A leucine on one helix of the target, a BrnT family toxin from Rhodospirillales, is touched by two helices of a 63-residue minibinder at once. Nearby, the target offers a loop proline, a glutamate and a tyrosine.

Target sequence: MRFEWDDAKATLDLANHGVPFEYACHVFADVNRIERYQRRGSEDRWQIIGRIEDGVYIVITHERHLRDGEEVTRIISARRATGDERKHYFRNRSQF

Starting binder: MSFSSPAYRSLLRRLKAEFDRLAKMEAAELKSYIRQQAKENGLSDEETFELISVIFAMKLRSQ

A model of the two together, with the target as the first chain:
């Protein structure tokens, strides 16, 4: 999977949230991640919550693009999940 | 595996030895410092990406 982002946005987001996109990308390796579609005007955006390691749950907002026939994930924001978001993650994984 | 170059390993070892100081830095300042160190040591973009990821994993675990 290929990732991209705007460097200026990544710098601002890091200052605001303390989570660099280089680290946050590991959320996409979580097979139990929850993905939610978020329509935003004419852009298709997705929100993902996933676990990177014990106690580290990350929420990413991203877009999906095609570049030369290859899907590229454009990261828009990344932050630690709230307590309520972590509850949502576990509720969806502990069904049945 | 993917990041076994001597330059990468040497720099990572040095940053880990400084970790108590690095963990106290503001996040944006820390990332900028890592990028500067990676550039000075001739690391590839891929090595720099991983170095940032590893150091911040340590920082976030310490919080």
């Amino acid at each position: 999977m290929r990732f991209e982002w705007d460097d200026a946005k990544a710098t601002l987001d890091l200052a605001n949230h303390g989570v660099p996109f280089e680290y946050a990308c590991h959320v996409f390796a979580d097979v139990n991640r929850i993905e939610r579609y978020q329509r935003r005007g004419s852009e298709d955006r997705w929100q993902i919550i996933g676990r990177i390691e014990d106690g580290v749950y990350i929420v990413i907002t991203h877009e999906r693009h095609l570049r030369d026939g290859e899907e590229v994930t454009r990261i828009i924001s990344a932050r630690r999940a709230t307590g309520d978001e972590r509850k949502h993650y576990f509720r969806n994984r502990s069904q049945f | 595996m993917s990041f076994s170059s001597p330059a990468y390993r040497s720099l990572l070892r040095r940053l880990k030895a400084e970790f108590d100081r690095l963990a106290k830095m503001e996040a944006a300042e820390l990332k900028s410092y890592i990028r500067q160190q990676a550039k000075e040591n001739g690391l590839s973009d891929e090595e720099t990406f991983e170095l940032i990821s590893v150091i911040f994993a340590m920082k976030l675990r310490s919080q």

That leucine is Leu14, and the binder meets it with helices 2 and 3. Every structure and binding effect here is a model's presumably reasonable estimate, and none is measured. Each mutant is compared with the current lead, initially the starting design.

## Mutant 1: S53V

Binder Ser53, on helix 3, hydrogen-bonds to target His26. With valine, predicted binding is essentially unchanged, so serine stays. Valine rests against target Glu22, Tyr23 and His26, perhaps trading the bond for packing of similar value.

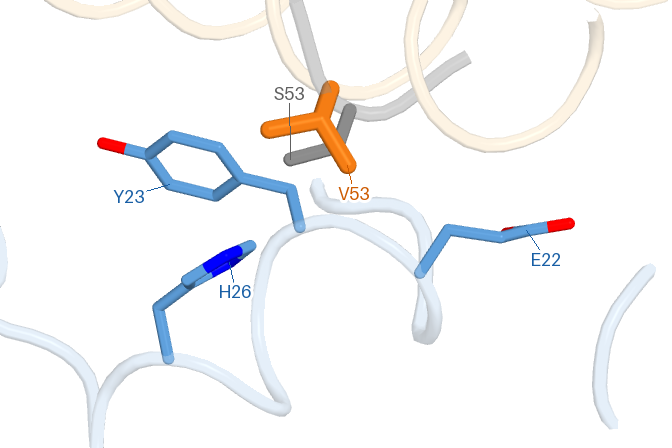
S53V beside target Glu22, Tyr23 and His26, with the old side chain gray, the new one orange and target residues blue. These views use one predicted model apiece and draw its polar contacts as dashes; only those that persist from model to model count as bonds in the text.

## Mutant 2: L60E

Binder Leu60, further along helix 3, lies against target Tyr23. Glutamate is predicted to be strongly deleterious, and the binder cannot be reliably placed. A charge is probably costly on this largely nonpolar patch.

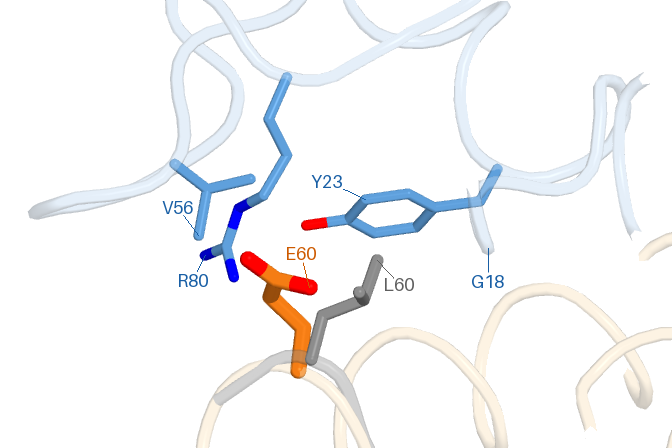
L60E overlaid on the earlier pose, with target Gly18, Tyr23, Val56 and Arg80.

## Mutant 3: A28V and A57G

Binder Ala28, on helix 2, grazes target Leu14 and Ala15, while Ala57, on helix 3, contacts target Tyr23. Predicted binding is improved, and the pair becomes the current lead. Val28 nestles against target Thr11, Leu14 and Ala15, and Gly57 only brushes target Tyr23 and Glu53. Fuller packing by valine may help, but neither mutation is tested alone.

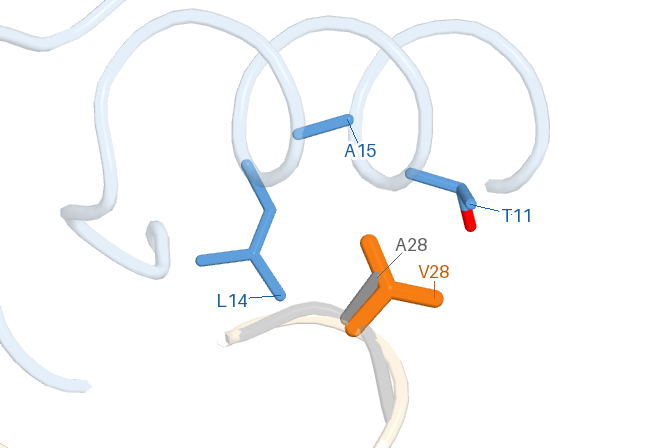
A28V with target Thr11, Leu14 and Ala15.

## Mutant 4: Q37R

Binder Gln37, on helix 2, has no lasting contact with the target. The mutant scores about level with the current lead and is set aside. Arginine finds no partner either, which probably explains the tie.

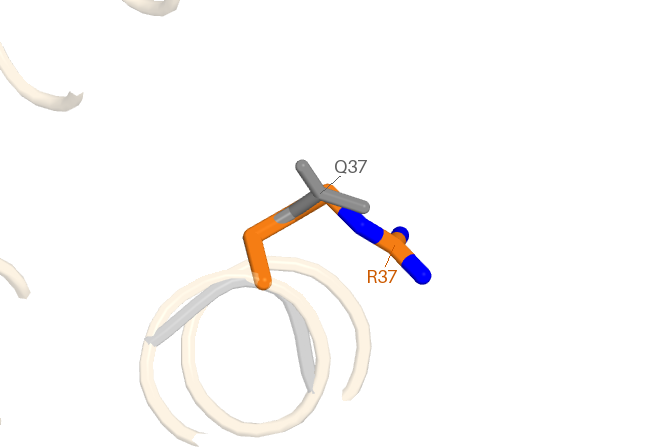
Q37R, with no target residue near enough to draw.

## Mutant 5: L60M

In the current lead, Leu60 touches target Val19 and Tyr23 and has a backbone hydrogen bond with target Arg80. Methionine is predicted to be neutral, so leucine remains. The flexible, nonpolar chain keeps these interactions and adds packing against target Val56 and Arg80, to no evident benefit.

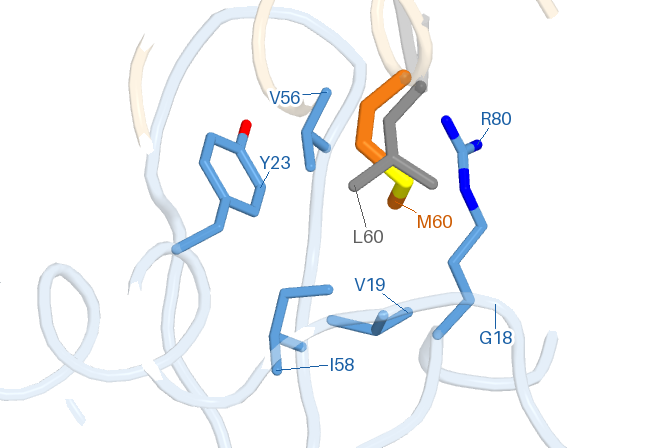
L60M with target Val19, Tyr23, Val56 and Arg80.

## Mutant 6: V28Y and S53Y

Binder Val28 covers target Thr11, Leu14 and Ala15, and binder Ser53 bonds to target His26. With two tyrosines, predicted binding is greatly reduced. Tyr28 retains only Leu14, and Tyr53 leans on target Tyr23 and His26 without the hydrogen bond. Binder Arg35 also loses its salt bridge to target Glu22. One or both rings may be too bulky.

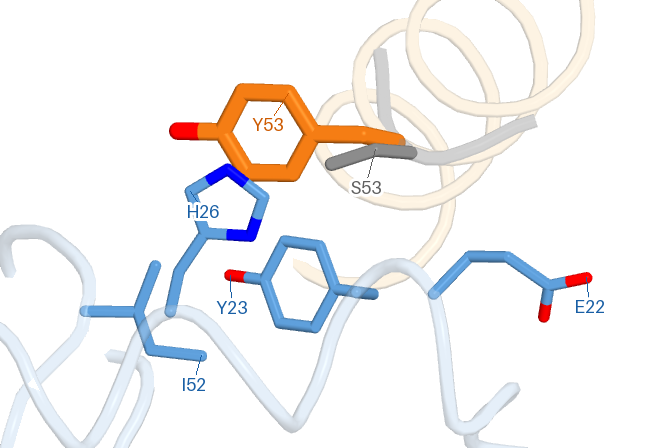
S53Y with target Glu22, Tyr23 and His26.

## Mutant 7: A27G and L60W

Binder Ala27, on helix 2, touches target Leu14, while binder Leu60 meets target Val19, Tyr23 and Arg80. This mutant scores far below the current lead. Glycine hardly reaches Leu14, and tryptophan contacts target Val19, Val56 and Arg80 but gives up Tyr23 and the backbone bond. Binder Ile52 also leaves target Pro20. Glycine may loosen its helix, or the large indole may shift the binder.

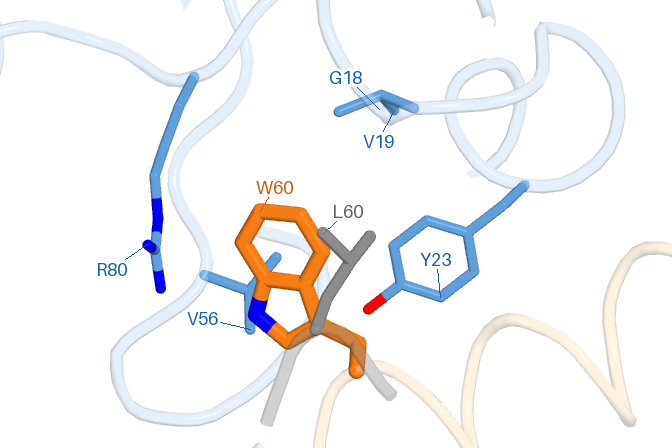
L60W with target Val19, Tyr23, Val56 and Arg80.

## Mutant 8: A27T and I52H

Binder Ala27 sits against target Leu14, and Ile52, on helix 3, against target Pro20 and Glu22. The mutant is predicted to bind much more weakly. No dependable pose emerges, so crowding by threonine or a poor fit for the polar histidine ring is only conjecture.

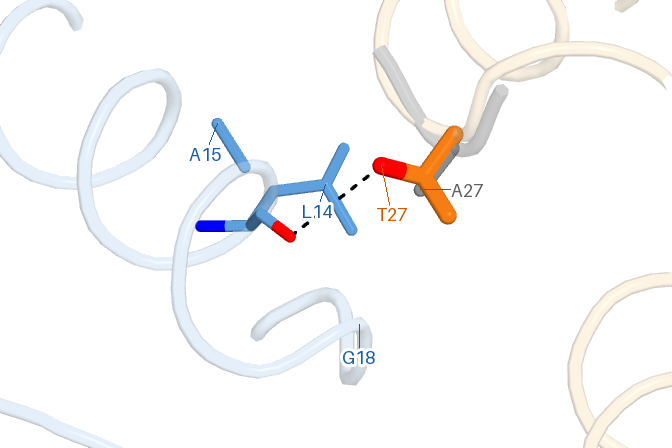
A27T with target Leu14, Ala15 and Gly18.

## Mutant 9: V28N

Binder Val28 contacts target Thr11, Leu14 and Ala15. Asparagine leaves predicted binding about the same and is not kept. It touches Thr11 and Leu14 and hydrogen-bonds to the Thr11 backbone, which may offset losing Ala15.

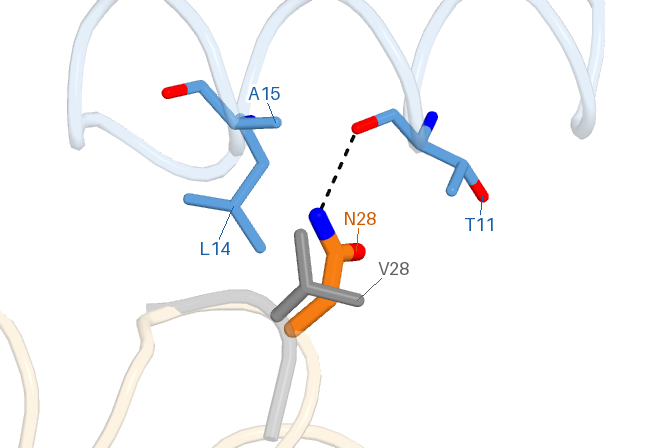
V28N with target Thr11, Leu14 and Ala15.

## Mutant 10: I52Y

Binder Ile52 spans target Pro20 and Glu22. Predicted binding is sharply reduced with tyrosine. The ring keeps only Glu22, the salt bridge from binder Arg35 disappears, and binder Phe49 parts from target Trp5. These wider losses suggest that a large ring unsettles the surrounding interface.

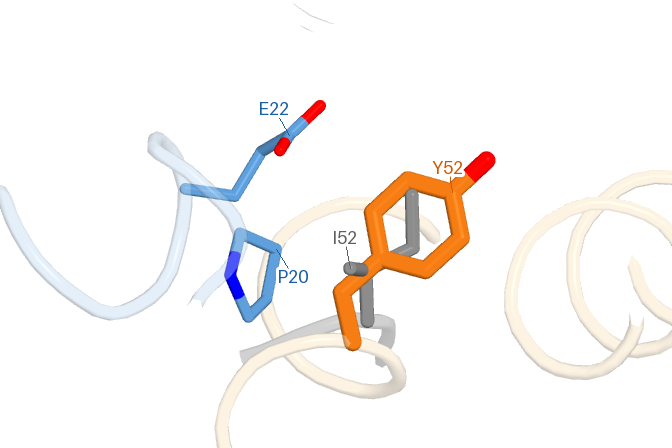
I52Y with target Pro20 and Glu22.

## Mutant 11: A27K and S53T

Binder Ala27 contacts target Leu14, and binder Ser53 bonds to target His26. Together the mutations are predicted to be highly deleterious, with no trustworthy placement of the binder. Since valine, similar in shape to threonine, is tolerated at 53 in the starting design, the long, charged lysine is the likelier cause.

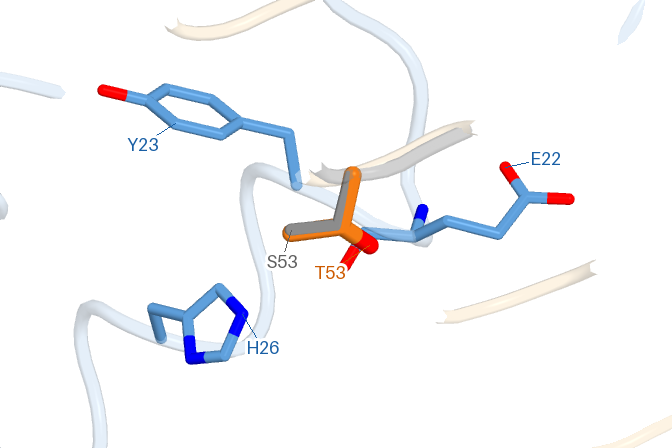
S53T overlaid on the earlier pose, with target Glu22, Tyr23 and His26.

## Mutant 12: K31Y

Binder Lys31, on helix 2, lies along target Leu14 and forms a salt bridge with target Glu22. The tyrosine mutant is predicted to bind more tightly and becomes the current lead. Tyr31 covers target Leu14, Pro20 and Glu22 and hydrogen-bonds to the glutamate. A broad ring with a polar tip seems to suit this mixed surface, even though binder Val28 loses target Thr11 and binder Arg35 loses its salt bridge.

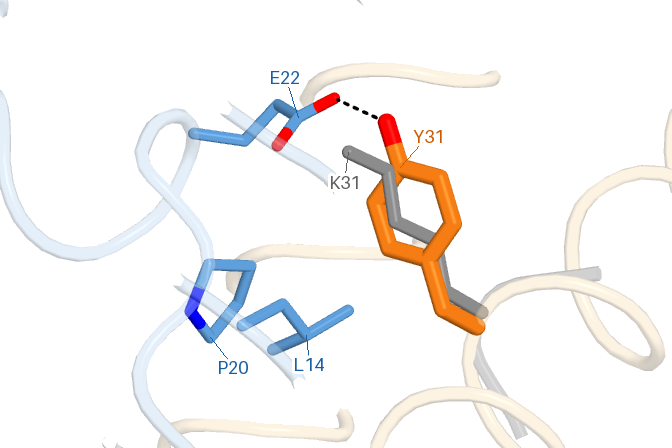
K31Y with target Leu14, Pro20 and Glu22.

## Mutant 13: Q36R and S53A

Binder Gln36, on helix 2, has no steady target partner, whereas binder Ser53 bonds to target His26. The pair is predicted to be neutral and is not adopted. Arg36 remains unengaged, Ala53 skims target Glu22, Tyr23 and His26, and binder Gln63 loses a hydrogen bond to target Arg80. The serine's bond appears dispensable.

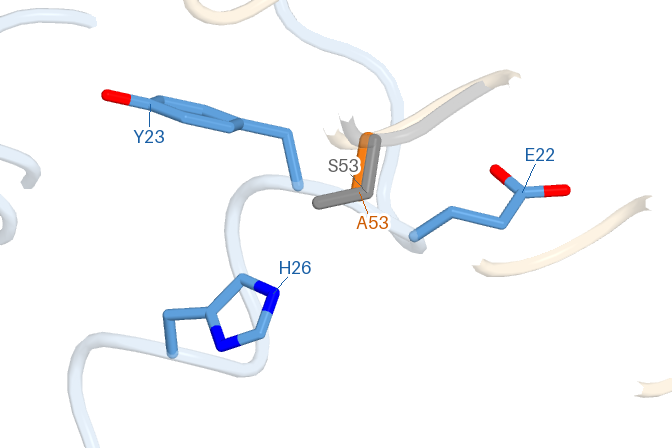
S53A with target Glu22, Tyr23 and His26.

## Mutant 14: S4F and F49A

Binder Ser4, in a loop, makes no regular target contact, and Phe49, on helix 3, now touches only target Glu22. Predicted binding is practically unchanged, and the current lead stands. Phe4 gains no partner and Ala49 still reaches Glu22, so the ring at 49 probably adds little.

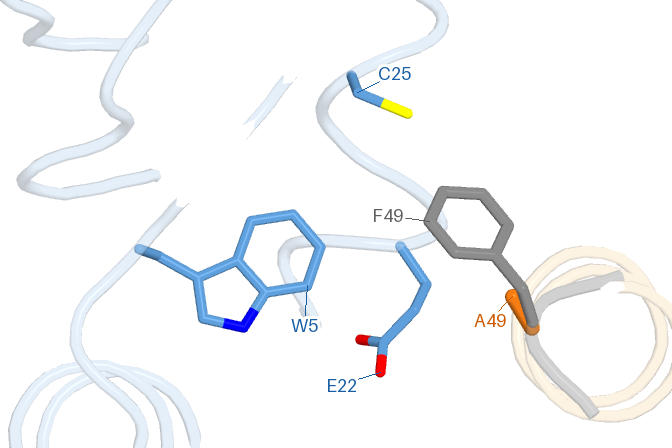
F49A with target Trp5, Glu22 and Cys25.

## Mutant 15: F49M and S53L

Binder Phe49 and Ser53 meet target Glu22 and His26, respectively. The double mutant scores far below the current lead. Met49 keeps Glu22, and Leu53 presses on target Tyr23 and His26. Elsewhere, binder Ile52 loses target Glu22 and binder Phe56 loses target Leu14. Given the tolerance of alanine at 49, leucine wedging helix 3 away is a plausible but unproven explanation.

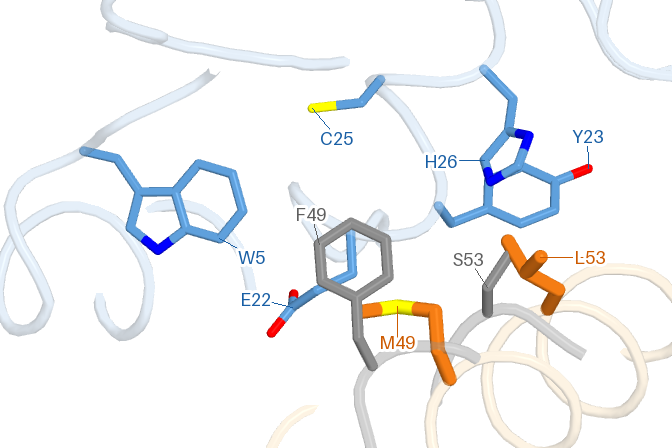
S53L and F49M with target Trp5, Glu22, Tyr23, Cys25 and His26.

## Mutant 16: Y31L and I52W

Binder Tyr31 and Ile52 both contact target Pro20 and Glu22, and the tyrosine also covers target Leu14. Predicted binding is severely reduced, and the modelled complex is too uncertain to read. Leucine cannot supply tyrosine's hydrogen bond, and tryptophan may overfill position 52, so either could contribute.

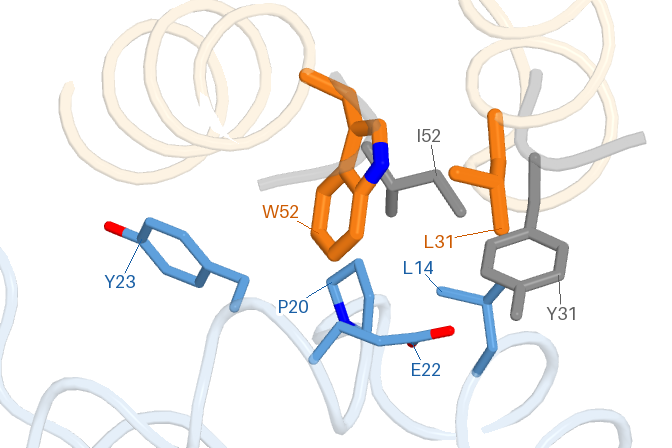
Y31L and I52W with target Leu14, Pro20, Glu22 and Tyr23.

## Mutant 17: F56V

Binder Phe56, on helix 3, bridges target Leu14 and Pro20. With valine, the design is predicted to bind far more weakly. The smaller side chain touches target Pro20 and Tyr23 but misses Leu14, while binder Ile52 and Leu60 lose target Glu22 and Val19, respectively. The ring's reach probably helps seat the whole helix.

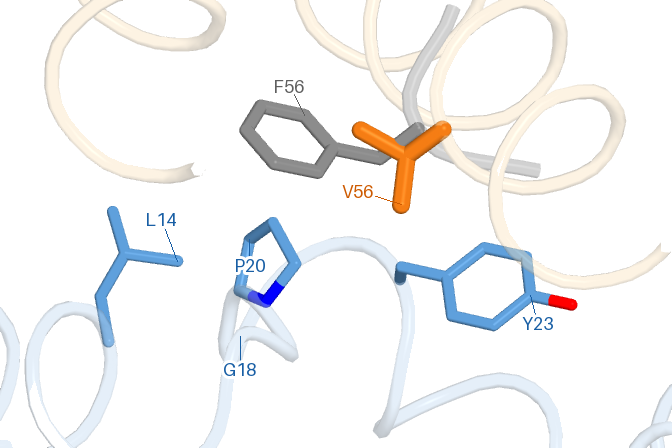
F56V with target Leu14, Gly18, Pro20 and Tyr23.

## Mutant 18: F49I and S53G

Binder Phe49 rests on target Glu22, and binder Ser53 bonds to target His26. This combination scores below the current lead. Ile49 keeps Glu22, but Gly53 only grazes target Tyr23. Alanine also lacks the hydrogen bond and is tolerated, so glycine's weak helix preference or isoleucine's branching may matter more.

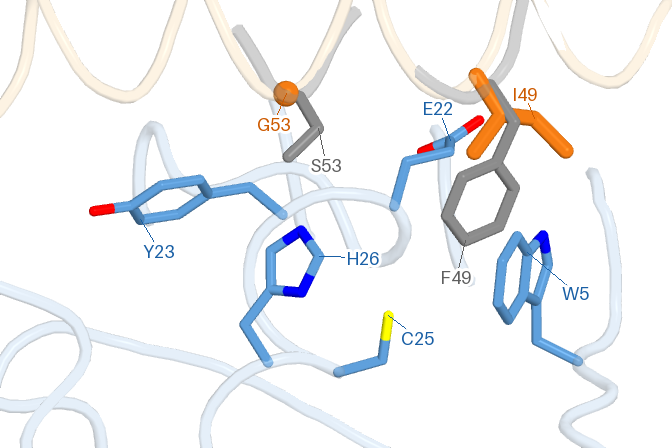
F49I and S53G with target Trp5, Glu22, Tyr23, Cys25 and His26.

## Mutant 19: S32A

Binder Ser32, on helix 2, makes no persistent target contact. The mutation is predicted to be neutral and is not carried forward. Alanine is equally unengaged, and binder Gln63 again loses its bond to target Arg80 at no apparent cost.

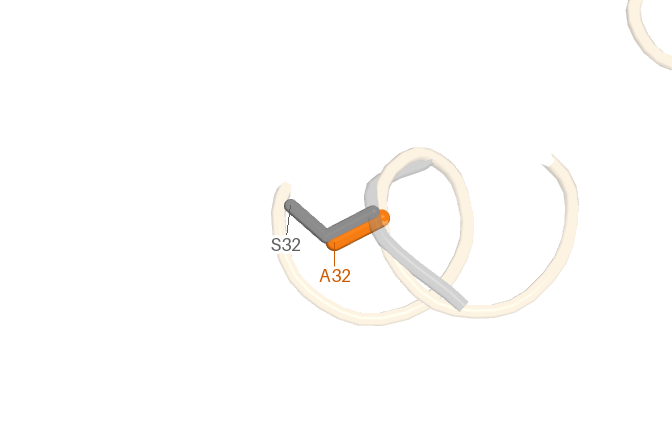
S32A, with no target residue near enough to draw.

## What this target wants

The best design carries A28V, K31Y and A57G, and its predicted binding is greatly improved over the start, with a confidently modelled interface.

Final binder: MSFSSPAYRSLLRRLKAEFDRLAKMEAVELYSYIRQQAKENGLSDEETFELISVIFGMKLRSQ

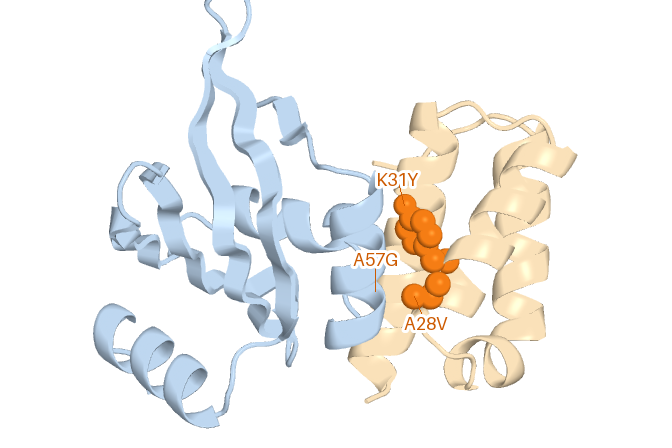
The final complex, with the target pale blue, the binder pale orange and side chains that differ from the start as orange spheres.

The predictions favor a binder that covers target Leu14 and Pro20 from both helices. On the binder, that means tyrosine at 31 to pack and hydrogen-bond to target Glu22, a compact aliphatic residue such as isoleucine at 52, and phenylalanine at 56. Leucine or methionine at binder position 60 extends the nonpolar contact to target Val19 and Tyr23.

Around this core, the favored binder residues are modest in size: alanine at 27, valine or asparagine at 28 alongside glycine at 57, and serine, alanine or valine at 53. The evidence at 27 and 57 comes only from paired mutations. Binder position 49 seems not to need its ring, and the changes tried at 4, 32, 36 and 37 make little predicted difference.

The predictions argue against a negative charge at binder position 60, a large ring at 52 and a short side chain at 56. Less certainly, because the mutations come in pairs, they also disfavor replacing Ala27, placing bulky residues at 28 or 53, and using glycine at 53 or tryptophan at 60.